The target is an ASCH domain-containing protein from Flavobacteriales.

Target sequence: MKVLTLQIKRHFLEQILSGEKTDEFRDILPKNEKKYCKIVLHEDDNTYEVTEVVKYDAIRFFNGYKTDRPEVLIEIKNAFVDFEVDEEGVIEWEMEDGTIYPICCMVYQLGKVLERKNI

Starting nanobody, numbered sequentially along the chain: EVQLVESGGGVVQPGRSLRLSCAASGFTFSDYYMHWVRQAPGKGLEWIGWIYDGVSTAYNPSLKSLVTISRDDSTNTLYLQMNSLRAEDTAIYYCARRADGGRFFGLDYWGKGTLVTVSS

Computed backbone of the complex, before any changes:
Amino acid sequence: MKVLTLQIKRHFLEQILSGEKTDEFRDILPKNEKKYCKIVLHEDDNTYEVTEVVKYDAIRFFNGYKTDRPEVLIEIKNAFVDFEVDEEGVIEWEMEDGTIYPICCMVYQLGKVLERKNI
Amino acid sequence: EVQLVESGGGVVQPGRSLRLSCAASGFTFSDYYMHWVRQAPGKGLEWIGWIYDGVSTAYNPSLKSLVTISRDDSTNTLYLQMNSLRAEDTAIYYCARRADGGRFFGLDYWGKGTLVTVSS
């Protein structure tokens, strides 16, 4: 089983446990793209393609960094990249180093809670 | 109660610079992405940029040469520096907080905005 490890604020972890929050969103940035996926820009028509999504079976959420921190392991039902778009297409941003990158996130659709500790 | 209060708007002549401030309270400011967004009269919202820590920033490419976002976590204050202002930069300028684990534009709290009018 491949597990993605993430930090999360307690309020949102509680929403996951209550079933109120069913999707988790994480920004994709040039520096973390490899953790989530592979995105290719096709320069001939200026379109973005997701050529790979890294397959995780579950997310292990931690709330904080203490040894007795709340911890939840939860199933991933589905995962995909979602792009922010406007009338002109995919919205882009410019990083501090001048790199142009699409505004996008990973969407994890959450399933069953598999383990709970300290919560 | 989360509060965001913008200040620094006003009437300014074209070509001048202006620095806007956003005072944050009611949450751990340093833990959150903060955004600047503007709305020109009769137009939709236009995203300006975000800042996460003192060095991680990103900008709308059409505005990057004109703006700089910074933050001071010791005073819970977000800043927007704007240079070489033009009439088209006339807008209400908002600061906004991004929800943890939310989408890019999942901005859960907004200030009431500060009006910048660029006029000769």

Nothing here is measured: structures and binding effects alike are computed predictions.

## Step 1: G101N and R103F

Do G101N and R103F, both in the binder's CDR3 loop, make binding tighter or looser? Looser, the prediction says. Beforehand, G101 hydrogen-bonds through its backbone to target K21 and F25, while R103 rests on target F25 and forms salt bridges with target D82 and E84. The variant cannot be placed reliably, so losing the positive charge is only a plausible cause. The starting design remains the template, the best design so far.

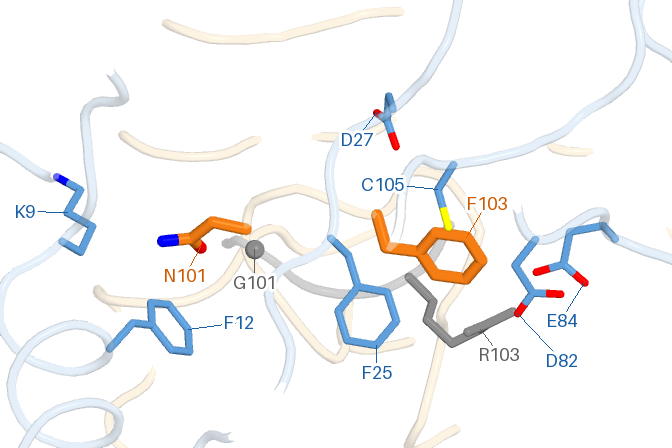
G101N and R103F, with old side chains gray, new ones orange, and target residues including F25, D82 and E84 blue. In every panel, a dashed line is a polar contact in that particular model; the text goes by what most predictions agree on, which may be fewer bonds.

## Step 2: A99Y and F104P

Do the CDR3 swaps A99Y and F104P reduce binding? No, they are predicted to increase it. Position 99 trades a faint contact with target F12 for one with target Q15. P104 keeps the phenylalanine's partners, target W93 and I103, and adds target E84 and C105. Binder F105 gains target I103, though binder R103 loses its salt bridge to target E84. Proline may steady the loop, but either swap could be responsible. Both enter the template.

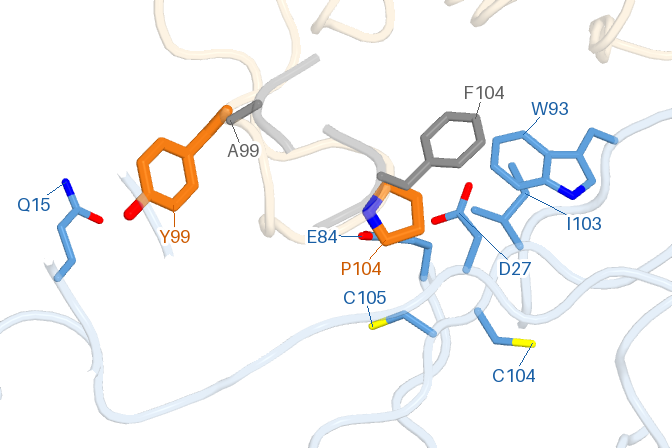
A99Y and F104P beside target Q15, E84, W93, I103 and C105.

## Step 3: F105L

Does F105L in CDR3 make the binder stick better? Yes, modelled binding improves. Leucine lies against target E84 and I103 just as phenylalanine does, suggesting that a smaller, nonaromatic side chain fits this spot more comfortably. Elsewhere, the salt bridge to target K9 passes from binder D31 to binder D100, and binder K64 loses a hydrogen bond to the backbone of target E96. The swap is kept.

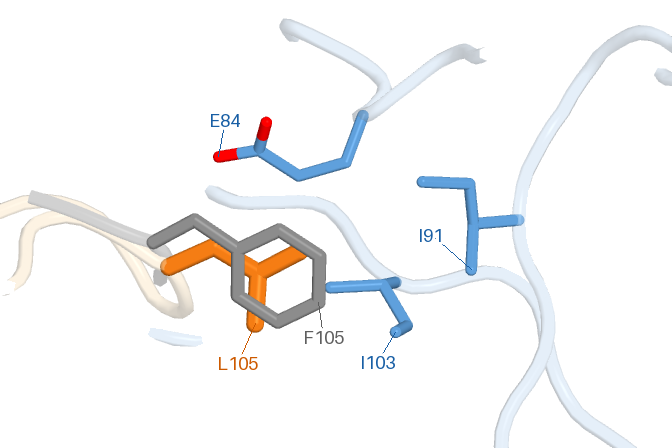
F105L near target E84, I91 and I103.

## Step 4: S56D and L105R

What do S56D in CDR2 and L105R in CDR3 do to the interaction? They tighten it, as computed. S56 only grazes target E96, whereas D56 forms a salt bridge with target K31. R105 retains the packing against target E84 and I103, and adds a salt bridge and a backbone hydrogen bond to that glutamate. Binder T57 and K64 also gain hydrogen bonds to target E96. Each new charge meets an opposite one, which probably helps, and both swaps carry forward.

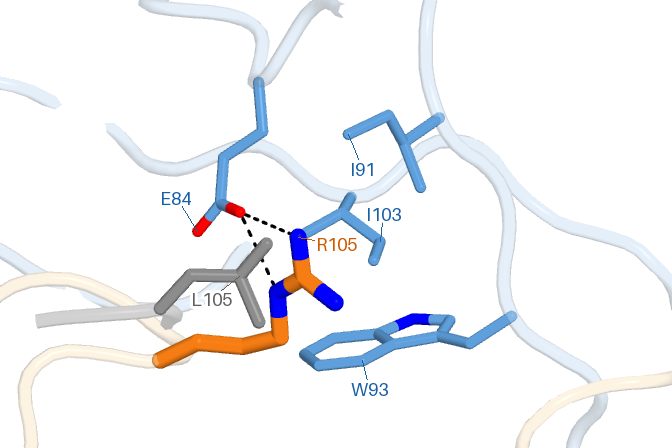
L105R alongside target E84, I91, W93 and I103.

## Step 5: G102F and P104K

Would G102F and P104K in CDR3 set the binder back? Yes, predicted binding worsens sharply. In the template, G102 brushes target F25 and P104 nestles against target W93, I103 and C105. No dependable arrangement emerges for the variant. A bulky ring may crowd the loop, or lysine's charge may suit that largely nonpolar patch poorly. The template is unchanged.

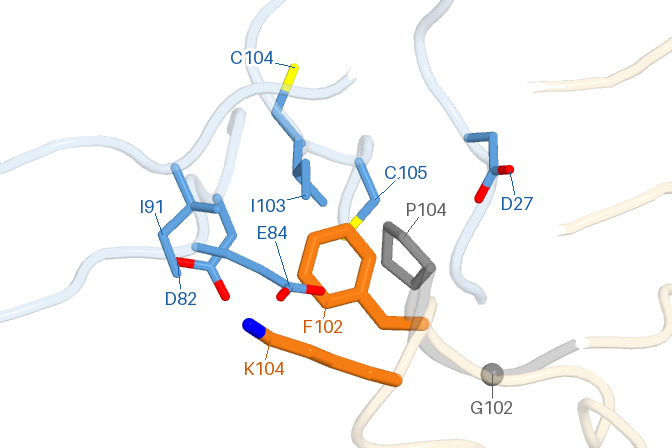
G102F and P104K overlaid on the template's pose, near target D82, E84, I103 and C105.

## Step 6: D56S, D100E and R105F

Does a variant with D56S in CDR2, plus D100E and R105F in CDR3, bind more tightly or more loosely? Much more loosely, by prediction. S56 gives up the salt bridge to target K31. F105 still sits against target E84 and I103, but without arginine's salt bridge or backbone hydrogen bond. E100 meets target K9 and F12 as D100 does, so the lost charge pairs are the likelier explanation. None of the swaps is kept.

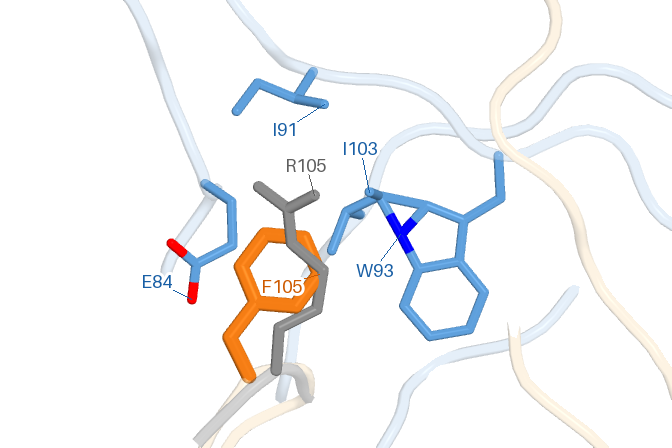
R105F with target E84, I91, W93 and I103.

## Step 7: P104G and R105F

Do P104G and R105F in CDR3 reduce binding? Yes, computed binding falls steeply. The swaps replace the proline lying against target W93, I103 and C105 and the arginine paired with target E84. The new contacts are too uncertain to read. Glycine may leave the loop too flexible, and phenylalanine cannot form a salt bridge. The template stays.

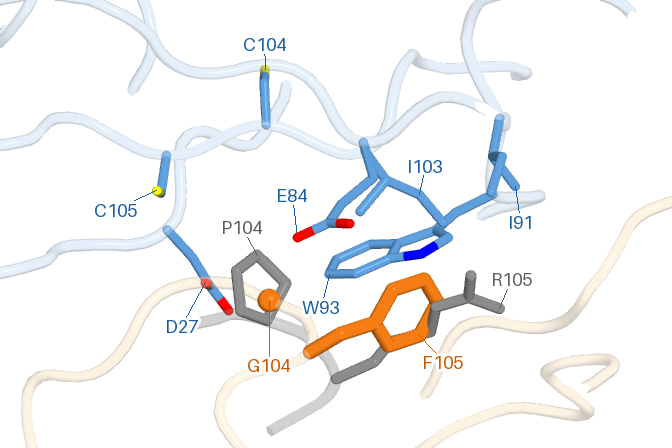
P104G and R105F near target E84, W93, I103 and C105.

## Step 8: T57H, D100M and G101M

Do T57H in CDR2, with D100M and G101M in CDR3, help the binder stick? No, they make predicted binding far worse. H57 touches target E96 without threonine's hydrogen bond, and M100 keeps target F12 but loses target K9. M101 presses on target I8, F12 and K21, where glycine makes only glancing contacts. The added bulk apparently cannot make up for the lost polar interactions. All three are discarded.

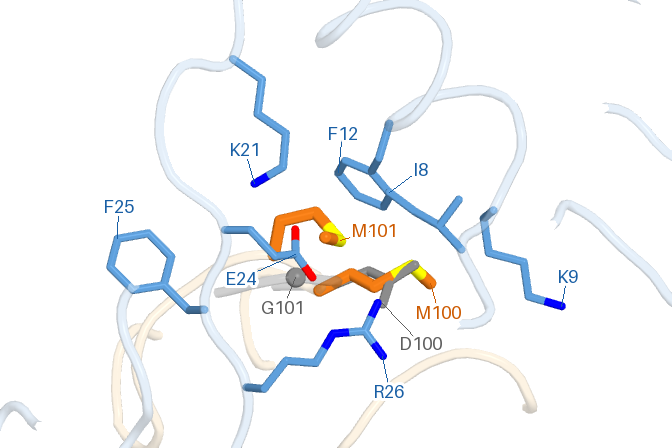
D100M and G101M among target I8, K9, F12, K21 and F25.

## Step 9: A58F and R103H

What happens to the interaction with A58F in CDR2 and R103H in CDR3? It loosens greatly in the prediction. F58 adds target L29 to alanine's partners, target W93 and M95. H103 stays on target F25 but lacks arginine's salt bridge to target D82. Other contacts shift, with binder P104 leaving target W93 and binder D100 leaving target F12. The missing charge, crowding at position 58, or both may be to blame. The template holds.

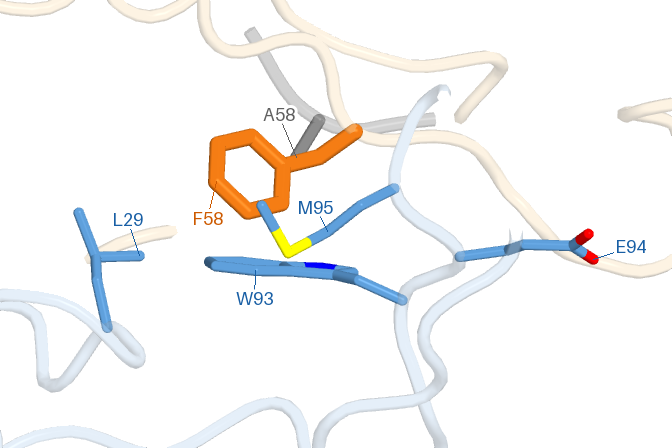
A58F beside target L29, W93, E94 and M95.

## Step 10: P104F and R105F

Would P104F and R105F in CDR3 be a move backward? Yes, modelled binding is far weaker with these starting residues restored. F104 keeps target W93 and I103 but exchanges target C105 for E84. F105 merely leans on target E84, losing the salt bridge, the backbone hydrogen bond and the contact with target I103. Adjacent aromatic rings seem a poor match for this surface, and neither is adopted.

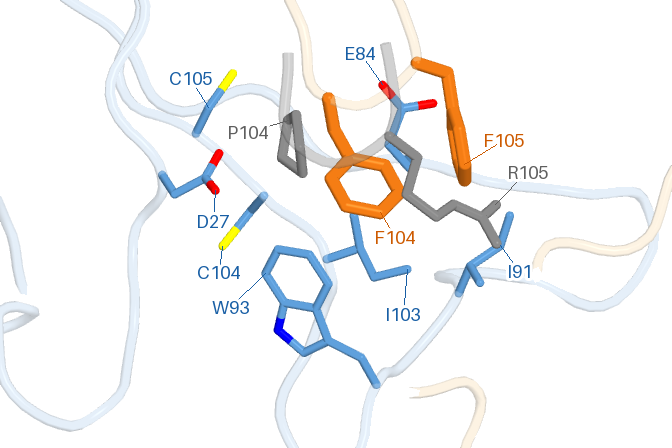
P104F and R105F alongside target E84, W93, I103 and C105.

## Step 11: Y59P and G102A

Is binding tighter or looser with Y59P in CDR2 and G102A in CDR3? Far looser, as predicted. The template's Y59 shares a backbone-to-backbone hydrogen bond with target E94, and G102 skims target F25. The variant has no trustworthy placement. Proline lacks a backbone amide hydrogen and could disrupt that pairing, though alanine might also strain a turn that needs glycine. Both swaps are dropped.

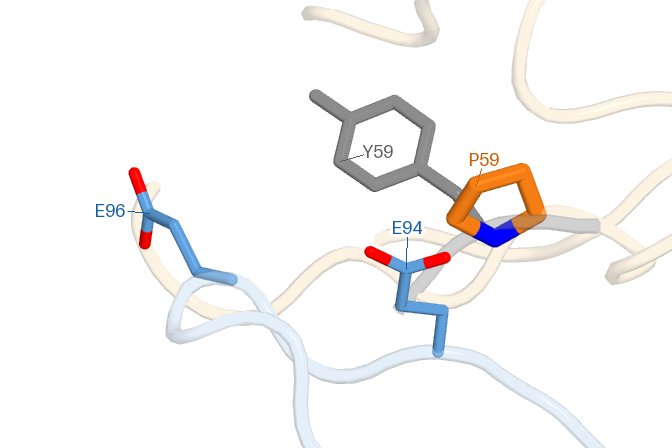
Y59P next to target E94 and E96.

## Step 12: A58D and D100W

Do A58D in CDR2 and D100W in CDR3 weaken binding? Yes, the expected loss is large. In the template, A58 lies against target W93 and M95, and D100 against target K9 and F12. How the variant sits is unclear. It may suffer from putting a charge beside nonpolar side chains, or from replacing an acid next to a lysine with a large ring. The template is retained.

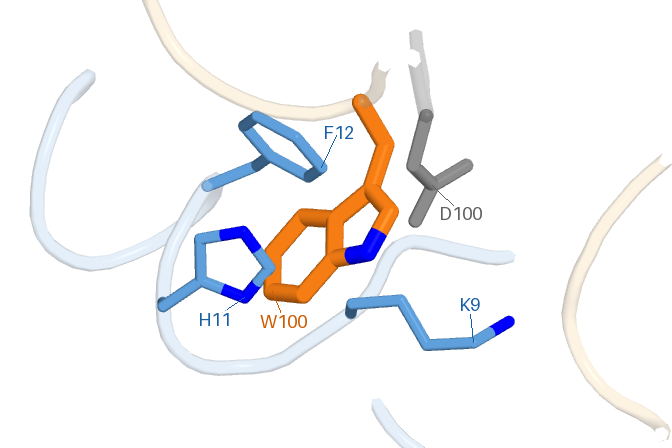
D100W superimposed on the template's pose, with target K9, H11 and F12.

## Step 13: T57Y and G102I

Does the binder stick better with T57Y in CDR2 and G102I in CDR3? No, computed binding is much worse. T57 normally hydrogen-bonds to target E96, while G102 hardly reaches target F25. The variant yields no convincing complex to compare. Every replacement of G102 so far accompanies a large drop, hinting that the loop needs glycine there, but each comes with another swap. Neither change is kept.

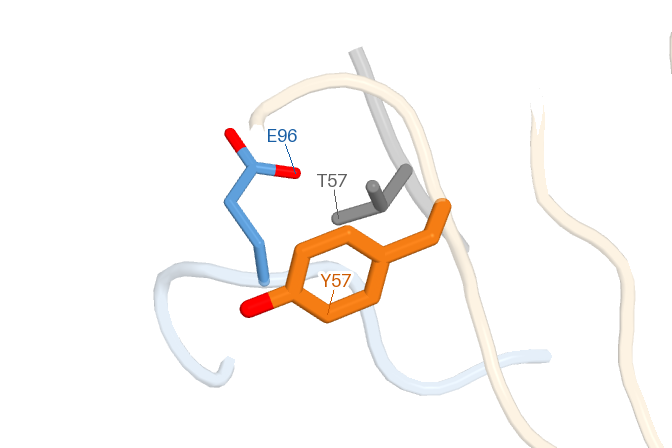
T57Y beside target E96.

## Step 14: D100E

What does D100E alone do to the interaction? Nothing notable; predicted binding holds. At this CDR3 position, both acids rest against target K9 and F12, so the extra carbon appears tolerated. This also suggests that the drop in step 6 comes mainly from the other swaps made there. The template keeps D100.

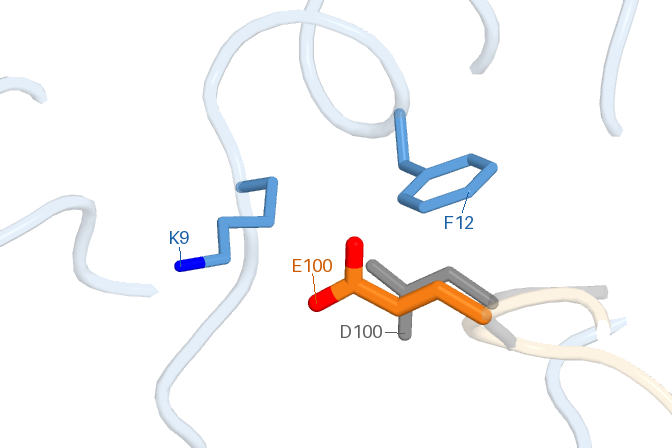
D100E near target K9 and F12.

## Step 15: D56W, G101I and R103H

Would D56W in CDR2, with G101I and R103H in CDR3, cost the binder ground? Yes, a great deal of predicted binding is lost. The swaps remove the charged partners of target K31 and D82, and put a branched side chain where glycine lightly meets target F12, K21 and F25. Any of these could matter, and the variant's placement is too doubtful to tell which. The template stands.

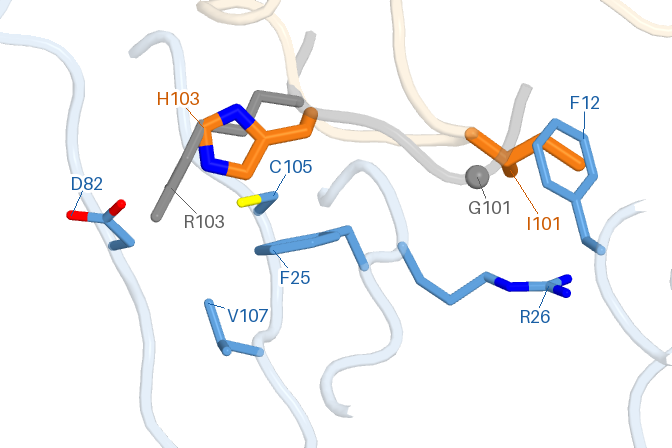
G101I and R103H with target F12, F25, D82 and C105.

## Step 16: W50Y and P104M

Do W50Y in CDR2 and P104M in CDR3 give a tighter or a looser grip? A much looser one is predicted. The template's W50 covers target L29 and W93, while P104 meets target W93, I103 and C105. No reliable new contacts are available. A smaller ring may cover this nonpolar surface less well, or the loop may lose its shape without proline. Both swaps are set aside.

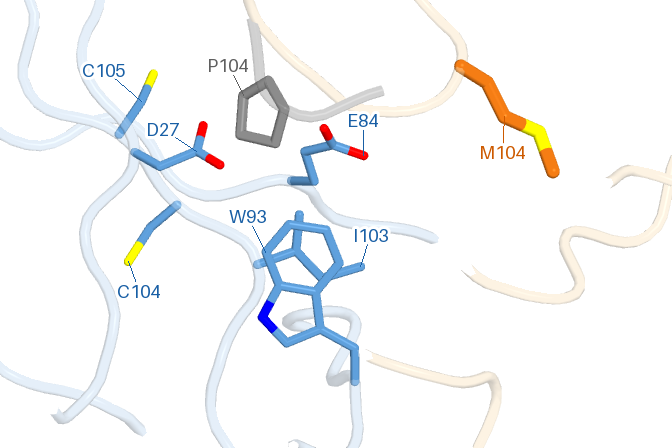
P104M laid onto the template's pose, beside target W93, I103, C104 and C105.

## Step 17: Y33A, A58G and R98K

Do Y33A in CDR1, A58G in CDR2 and R98K in CDR3 reduce binding? No, modelled binding increases. A33 loses tyrosine's faint contact with target D27, while K98 preserves arginine's salt bridge to that residue. G58 only brushes target W93 and E94, where alanine sits against target W93 and M95. Binder Y32 gains target K9, and binder P104 trades target W93 for C104. Smaller side chains may let the loops settle, but the contacts do not clearly explain the gain. All three join the template.

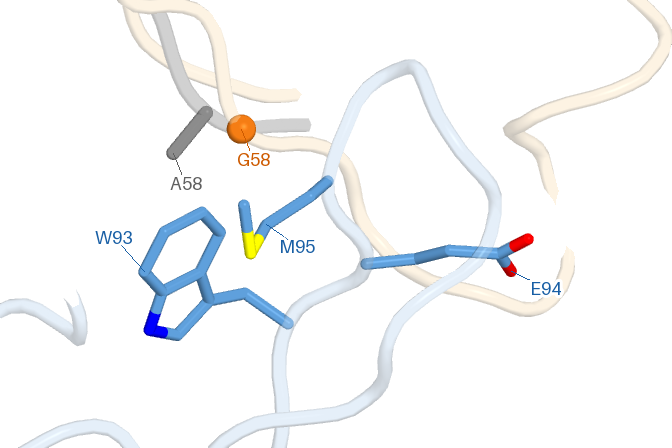
A58G near target W93, E94 and M95.

## Step 18: D100E, R105L and G106D

Do the CDR3 swaps D100E, R105L and G106D make the binder stick better? Yes, predicted binding improves. E100 maintains aspartate's salt bridge to target K9 and contact with target F12, and also lies along that lysine. L105 stays against target E84 and I103, giving up arginine's polar bonds to the former and its contact with target I91. Neither G106 nor D106 steadily touches the target, and binder R103 gains target C105. The contacts leave the improvement unexplained, but a salt bridge from position 105 is evidently dispensable here. All three swaps are kept.

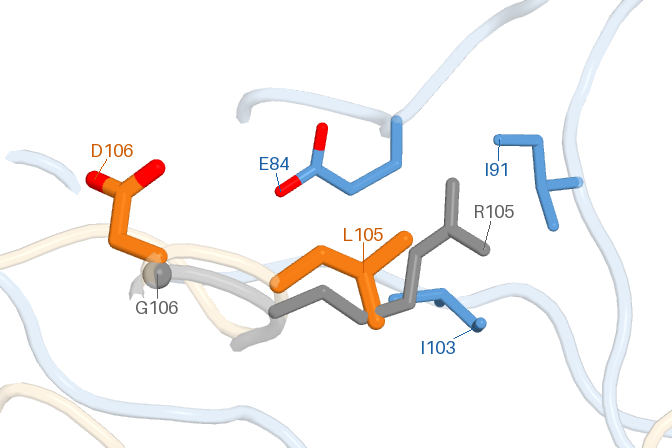
R105L and G106D with target E84, I91 and I103.

## The resulting design

The design from step 18 is the best overall and is predicted to bind far better than the start. It carries Y33A, S56D, A58G, R98K, A99Y, D100E, F104P, F105L and G106D.

Final sequence: EVQLVESGGGVVQPGRSLRLSCAASGFTFSDYAMHWVRQAPGKGLEWIGWIYDGVDTGYNPSLKSLVTISRDDSTNTLYLQMNSLRAEDTAIYYCARKYEGGRPLDLDYWGKGTLVTVSS

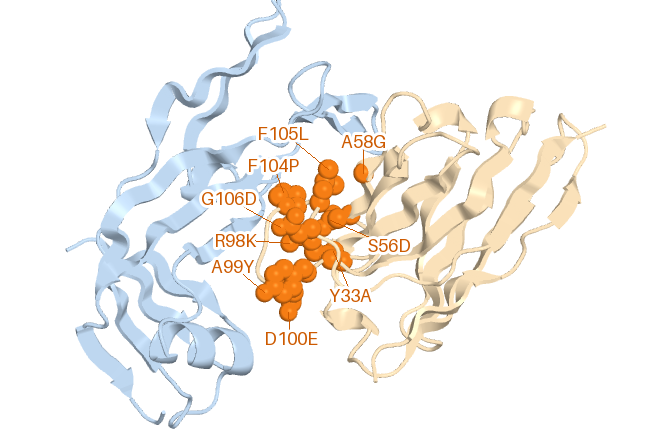
The whole final complex, with the target pale blue, the binder pale orange, and side chains that differ from the start as orange spheres.

## What this target wants

The predictions favor nonpolar packing supported by matched charges. Binder W47 and W50 cover target W93 and I103, while binder P104 and L105 lie against target E84 and I103. Proline is the favored choice at 104, though it is never varied alone. At 105, leucine beats phenylalanine directly, and arginine also features in improved designs.

Around this patch, the favored binder has acids at 56 and 100, facing target K31 and K9, with either aspartate or glutamate serving at 100. It has a positive side chain at 98 for target D27 and arginine at 103 for target F25 and D82. Binder T57, Y59 and framework K64 hold target E94 and E96 through hydrogen bonds and a salt bridge.

The predictions also favor a small residue at binder position 58 and glycines at 101 and 102. They argue against bulk at those positions, proline at 59, phenylalanine at 105, and removing the charges at 56, 100 or 103. Most of these cautions rest on combined swaps, so each residue's share remains an inference.